The target is a membrane-anchored, ribosome-binding protein of the ElaB/YqjD/DUF883 family. Its site is largely helical, with hydrophobic side chains bordered by arginines.

Target sequence: MPQWGNQDYKSAVFEQLSKGSGGGGGGSGNDDDEDRFEHFDNFSTRAPRGDVEAGVGETFHPERLSSEQAAPQFRAAAEKMQPSERAEIVQDLMSELQQRGLAPSWLQKMLGLGSGDPNQASPDDVAKLAEYSRQNHPEVFKRVVADKPFFVRWLSKPLVAALVGVIAGKLLNRSYDR

The starting minibinder, with 69 residues and two helices, is the first working design: SEDEDLSDDELRERIIIYRYAYILANNFLQDLIAAGNEEYAEMIRGARRLLRALARELIRMIREWRRRQ

Computed backbone of the complex, before any changes:
Amino acid sequence: MPQWGNQDYKSAVFEQLSKGSGGGGGGSGNDDDEDRFEHFDNFSTRAPRGDVEAGVGETFHPERLSSEQAAPQFRAAAEKMQPSERAEIVQDLMSELQQRGLAPSWLQKMLGLGSGDPNQASPDDVAKLAEYSRQNHPEVFKRVVADKPFFVRWLSKPLVAALVGVIAGKLLNRSYDR
Amino acid sequence: SEDEDLSDDELRERIIIYRYAYILANNFLQDLIAAGNEEYAEMIRGARRLLRALARELIRMIREWRRRQ
């Protein structure tokens, strides 16, 4: 019954990412992109938190998305963020990692972060910390990203579509599993 | 039937969530179609299947919502 192709959709999108196709959306233009960000923000904040977190974990799983694919996406997204948004992400990642025994000073040195102050975080600092978290502490990564939908806002359209498809699939499966 | 167990607020919220999912999936489908690249055929089929499933659930929930009015 629920063979509506969520796996097919997700697989096809990841295949496009592996081929390195750029985001050349045929759309109605920049206003269309702003509407899509608003729609994603509403979707991700209203959807059940567990589904959003699981969807992030699946979409950004290291076996599906290599560091060579993911890290540039994170850096490009962080470049488009406001400094306060970068600070929110870094602070949340650092706090969650600290709860797991990873001192902020150790992370700064190990990852080569430019500043130990989240309020001074560069896009490069965000990308390094996000990628480290994605690879080594996926529970931290998925929780922080689910809290901060603006992080996803600037990622490539195929990756955002994959995330939406995974989350929507979980919503549909819950309808059949109840 | 499962819709009948939801409160009015829960049903309304689920309709809103599914509607946003539909809008987002449809936007992606339109981008794929506009690109016109046959390599996207599998993504197009997947997106269409997702949209049909979302629409079916939306229709069912909206019918229950109208019944309550």

Structures and binding effects alike are computed, not measured. Each candidate changes the working design and is compared with it. Changed residues always belong to the binder, and their contact partners to the target.

The first candidate changes Ile16 to His and Tyr20 to Trp. In helix 1, Ile16 rests against target Arg46, and Tyr20 against His39, Asn42, Phe43 and Arg46. Binding is predicted to worsen greatly. No reliable pose emerges; a bulkier ring or a more polar neighbor may spoil the fit around Arg46.

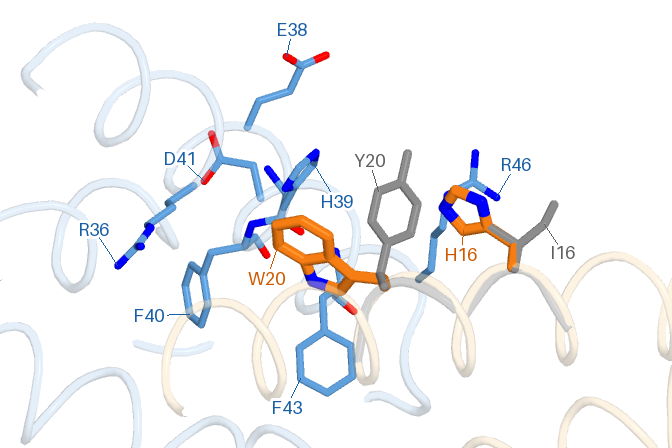
Ile16 to His and Tyr20 to Trp in the earlier pose near target His39, Phe43 and Arg46, with old side chains gray, new ones orange and target residues blue. Throughout, dashed lines are the polar contacts of just the one model drawn; the text goes by what most predictions agree on, which may be fewer bonds.

The next changes Leu24 to Gln and Gly46 to Leu. Leu24 nestles among target His39, Phe40, Phe43 and Val164, while Gly46, in helix 2, grazes Trp4 and Tyr9. Of the two designs, the working design is by far the better predicted binder. The candidate finds no convincing placement, perhaps because a polar amide suits this hydrophobic patch poorly, or because leucine needs more room than glycine.

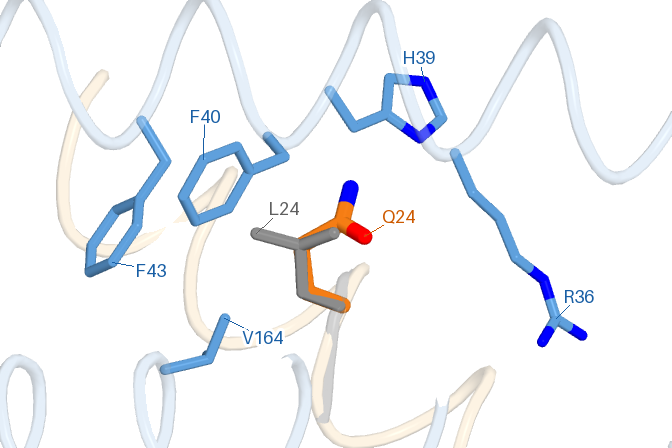
Leu24 to Gln in the earlier pose, among target His39, Phe40, Phe43 and Val164.

Now Asn27, which lies against target Arg36, changes to Tyr, and Arg52, which has no steady partner, to Glu. This form is modelled to grip the target about as tightly, and is not kept. The pose shifts, but Tyr27 still meets Arg36 and Glu52 stays free, suggesting tolerant positions.

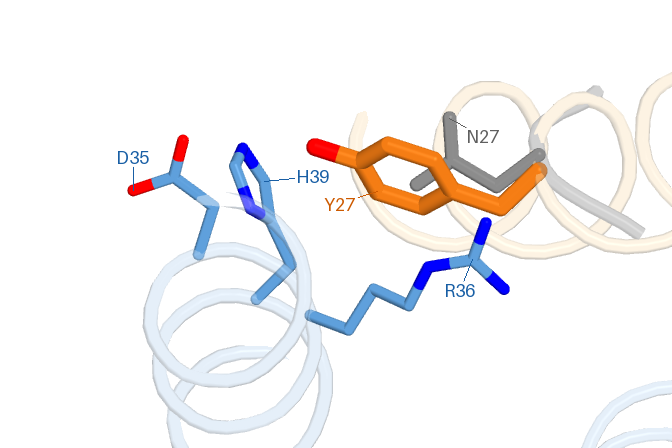
Asn27 to Tyr beside target Asp35, Arg36 and His39.

Another candidate changes Ile16 and Tyr18 both to Trp. Ile16 touches target Arg46; Tyr18, also in helix 1, leans on Leu171 and hydrogen bonds to its backbone and to Ser175. Predicted binding deteriorates sharply. In a shifted pose, Trp16 only brushes Arg46, and Trp18 meets Leu171 and Leu172 without those hydrogen bonds. Either loss could contribute.

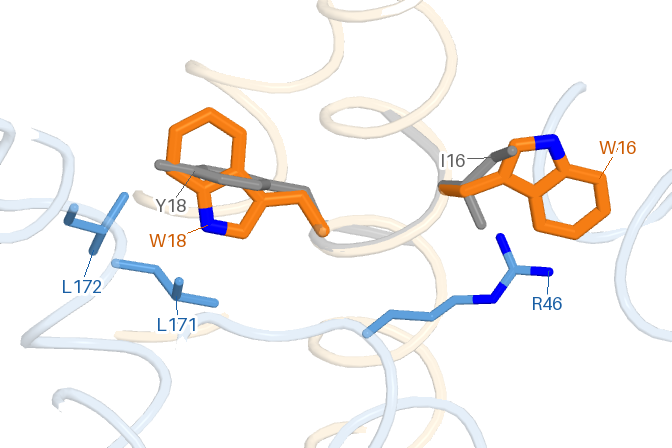
Ile16 to Trp and Tyr18 to Trp in the new pose, with target Arg46, Leu171 and Leu172.

In helix 2, Ala53 changes to Asp and Leu54 to Ala. Both contact target Leu172, and Ala53 also reaches Trp4. The prediction is much poorer binding. Asp53 loses its partners, while Ala54 still touches Leu172 and binder Tyr20 gains a hydrogen bond to target Asn42. A charge and a shorter side chain probably cover the leucine less well.

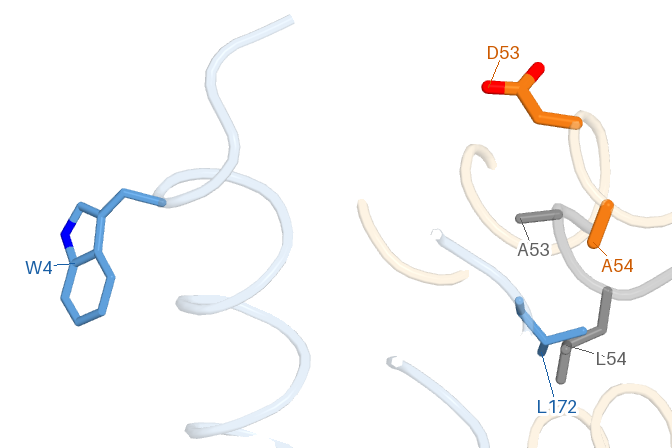
Ala53 to Asp and Leu54 to Ala near target Trp4 and Leu172.

Next come Tyr20 to Leu and Ala21 to Trp. Both original residues touch target Phe43, with Tyr20 also spanning His39, Asn42 and Arg46. This candidate is expected to bind far less tightly. Its pose is unresolved; leucine lacks tyrosine's broad face, and tryptophan may not fit where alanine did.

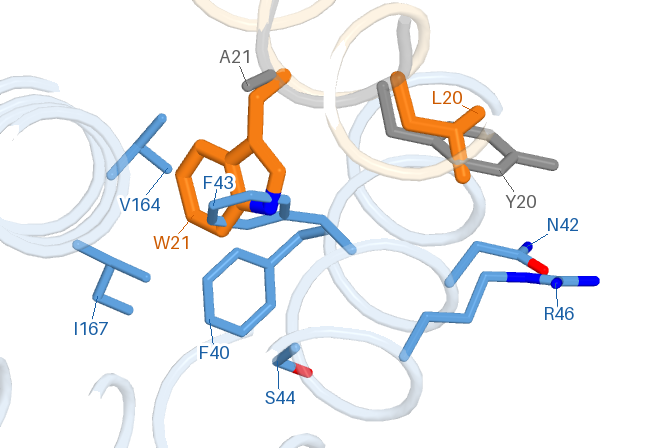
Tyr20 to Leu and Ala21 to Trp in the earlier pose, around target Asn42, Phe43 and Arg46.

Glu2, in the binder's opening loop and resting on target Arg178, changes to Ala. Predicted binding improves, and this becomes the working design. Ala2 has no steady partner here, so the contacts do not explain the gain.

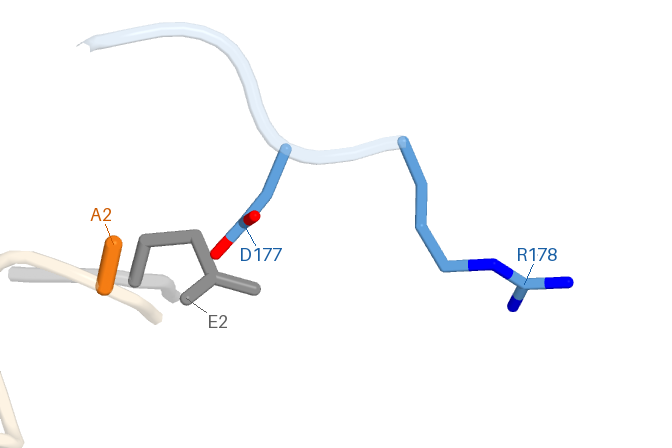
Glu2 to Ala near target Asp177 and Arg178.

The following candidate changes Glu13 to Met and Leu24 to Tyr. Glu13, in helix 1, forms a salt bridge with target Arg46, and Leu24 fills the patch around Phe40 and Phe43. The working design is much the stronger computed binder. The candidate has no dependable pose: methionine cannot supply the charge pair, and tyrosine may crowd the patch.

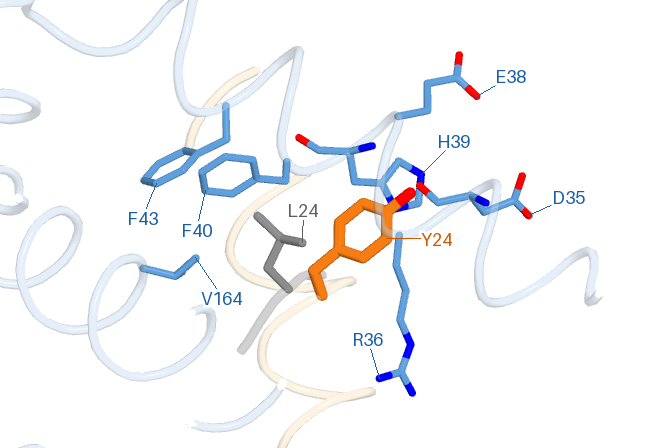
Leu24 to Tyr in the earlier pose, among target His39, Phe40, Phe43 and Val164.

Ala21, against target Phe43, now changes to Gln, and Gly46, just reaching Tyr9, to Ser. This form is predicted to grip far more weakly. Its placement is uncertain. Both positions have now been enlarged twice with similar results, so space may be tight, although neither change is tested alone.

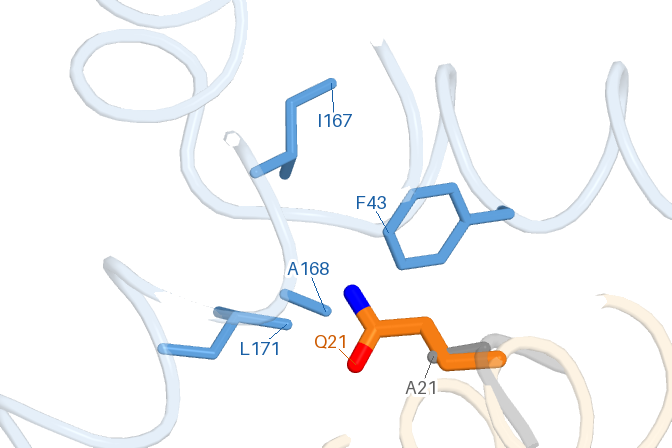
Ala21 to Gln in the earlier pose, near target Phe43, Ile167, Ala168 and Leu171.

In helix 1, Asn27 changes to Gly and Phe28 to Tyr. Asn27 contacts target Arg36, and Phe28 contacts Tyr9, Val13, Pro158 and Ala161. Modelled binding improves, and both changes are carried forward. Gly27 scarcely reaches Arg36, while Tyr28 lies among Arg36, Lys157, Val160, Ala161 and Val164. As the pose shifts, binder Met43 leaves target Ala12, Val13 and Gln16 for Ala162, and binder Tyr40 meets target Pro158. A hydroxyl-bearing ring may suit this partly charged pocket, though the glycine could share the credit.

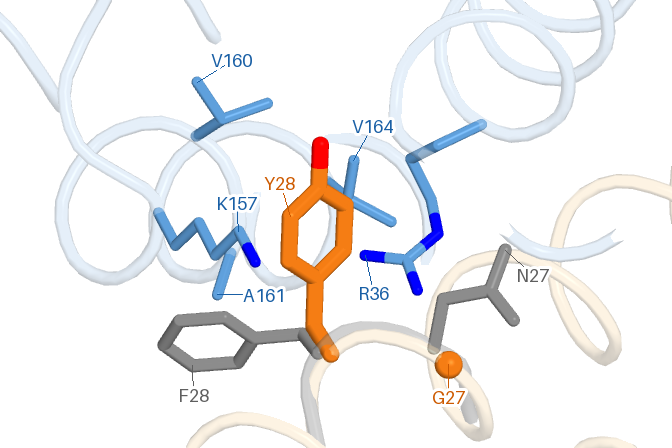
Asn27 to Gly and Phe28 to Tyr in the new pose, with target Arg36, Lys157, Ala161 and Val164.

The next pair is Tyr18 to Asn and Arg63 to Met. Tyr18 hydrogen bonds to target Leu171 and Ser175; Arg63, in helix 2, skims Tyr9. The computed result is poorer binding. Asn18 only grazes Leu172, and Met63 has no lasting contact. The pose moves, bringing binder Arg14 near the like-charged target Arg178, which may add repulsion to the lost bonds.

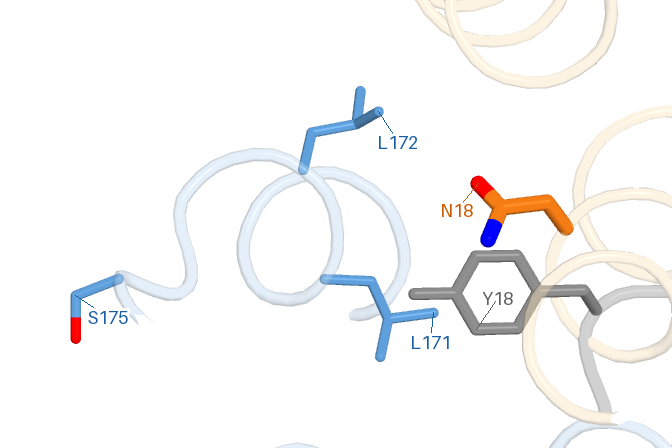
Tyr18 to Asn near target Leu171, Leu172 and Ser175.

Tyr18 then changes to Trp, together with Leu24 to Val. Tyr18 holds target Leu171 and Ser175, while Leu24 now touches Arg36 as well as its hydrophobic patch. The candidate is expected to bind less tightly. In an altered pose, Trp18 contacts Leu171, Leu172 and Tyr176 without hydrogen bonding. Val24 keeps the patch but loses Arg36, and may fill the space less completely.

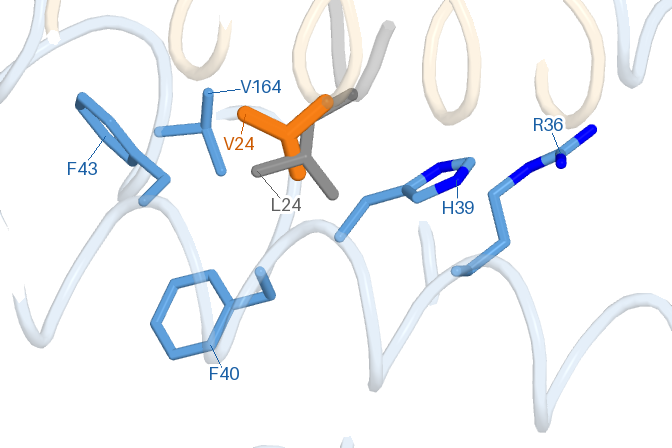
Leu24 to Val among target Arg36, His39, Phe40, Phe43 and Val164.

Another candidate changes Tyr18 to Val and Tyr22 to Met. Tyr18 has the same partners, and Tyr22, also in helix 1, brushes target Phe14. Predicted binding holds, and the working design stays. Val18 makes no steady contact, but with the pose shifted, Met22 meets target Leu17 and binder Arg14 hydrogen bonds to the backbone of target Leu171. These contacts may compensate, so Tyr18 appears replaceable in some settings.

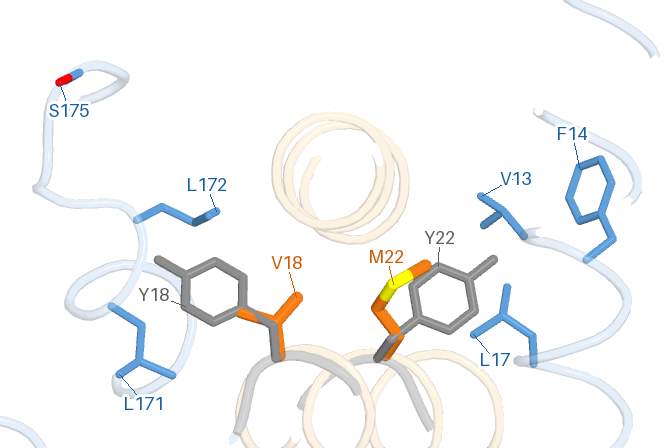
Tyr18 to Val and Tyr22 to Met, with target Phe14, Leu17, Leu171 and Ser175.

Tyr40, on helix 2 against target Pro158, changes to His. Neither design is clearly the better predicted binder, so Tyr40 remains. His40 keeps the contact despite a shifted pose, suggesting that either ring can cover the proline.

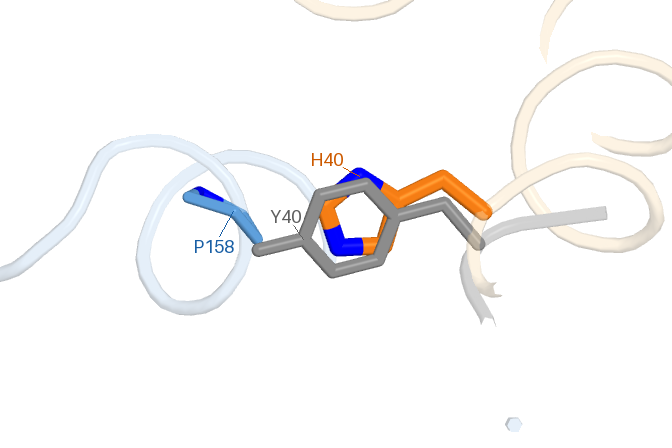
Tyr40 to His beside target Pro158.

Ala25 changes to Val and Ala47 to His. Ala25, in helix 1, lightly touches target Val164; Ala47, in helix 2, has no steady partner. This form is modelled to grip more tightly, and is adopted. Val25 skims Val164 and Ala168, while His47 rests on Ala161 and hydrogen bonds to its backbone. Binder Leu32 and Leu50 gain target Ala161 and Gly165 respectively, although binder Leu24 loses Val164. The larger side chains probably fill space beside these small target residues, but their contributions cannot be separated.

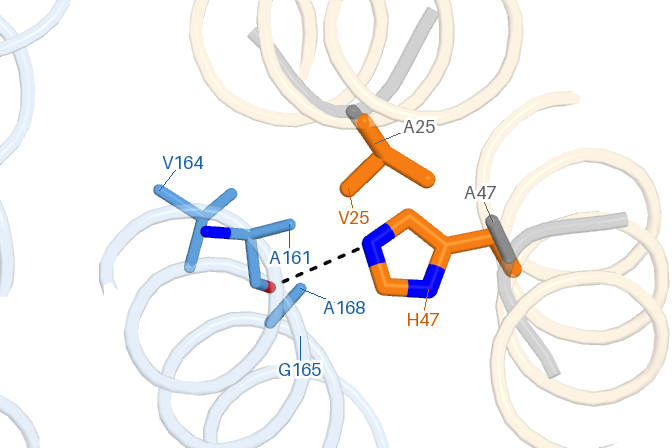
Ala25 to Val and Ala47 to His along target Ala161, Val164, Gly165 and Ala168.

The best design overall combines Glu2 to Ala, Ala25 to Val, Asn27 to Gly, Phe28 to Tyr and Ala47 to His. It has a confidently modelled interface and is predicted to bind far better than the start.

Final sequence: SADEDLSDDELRERIIIYRYAYILVNGYLQDLIAAGNEEYAEMIRGHRRLLRALARELIRMIREWRRRQ

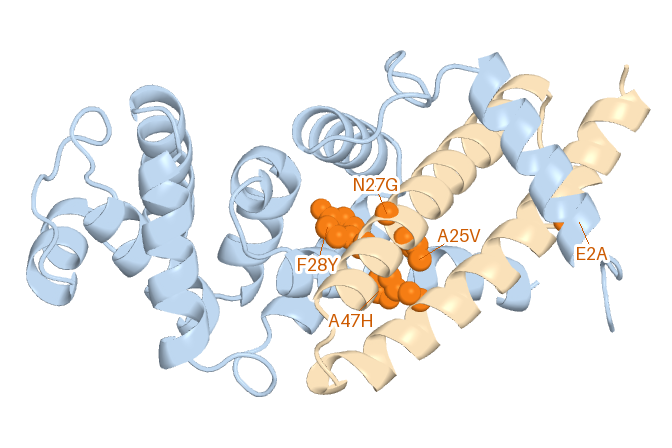
The final complex, with the target pale blue, the binder pale orange and side chains that differ from the start as orange spheres.

Against target His39 to Arg46, the predictions favor hydrophobic Ile16, Ile17 and Leu24, aromatic Tyr20 and small Ala21 on the binder, with acidic Glu13 pairing with target Arg46. Along target Lys157 to Ala168, they favor binder Tyr28 with Gly27, and hydrogen-bonding His47 with Val25. Near target Leu171 and Leu172, they favor nonpolar Ala53 and Leu54, and either Tyr18 or substitute contacts. Because most changes come in pairs, the cautions are inferences: avoid enlarging binder positions 21 and 46, replacing Leu24 with something polar, bulkier or shorter, disturbing the contacts around target Arg46, or placing a negative charge against target Leu172.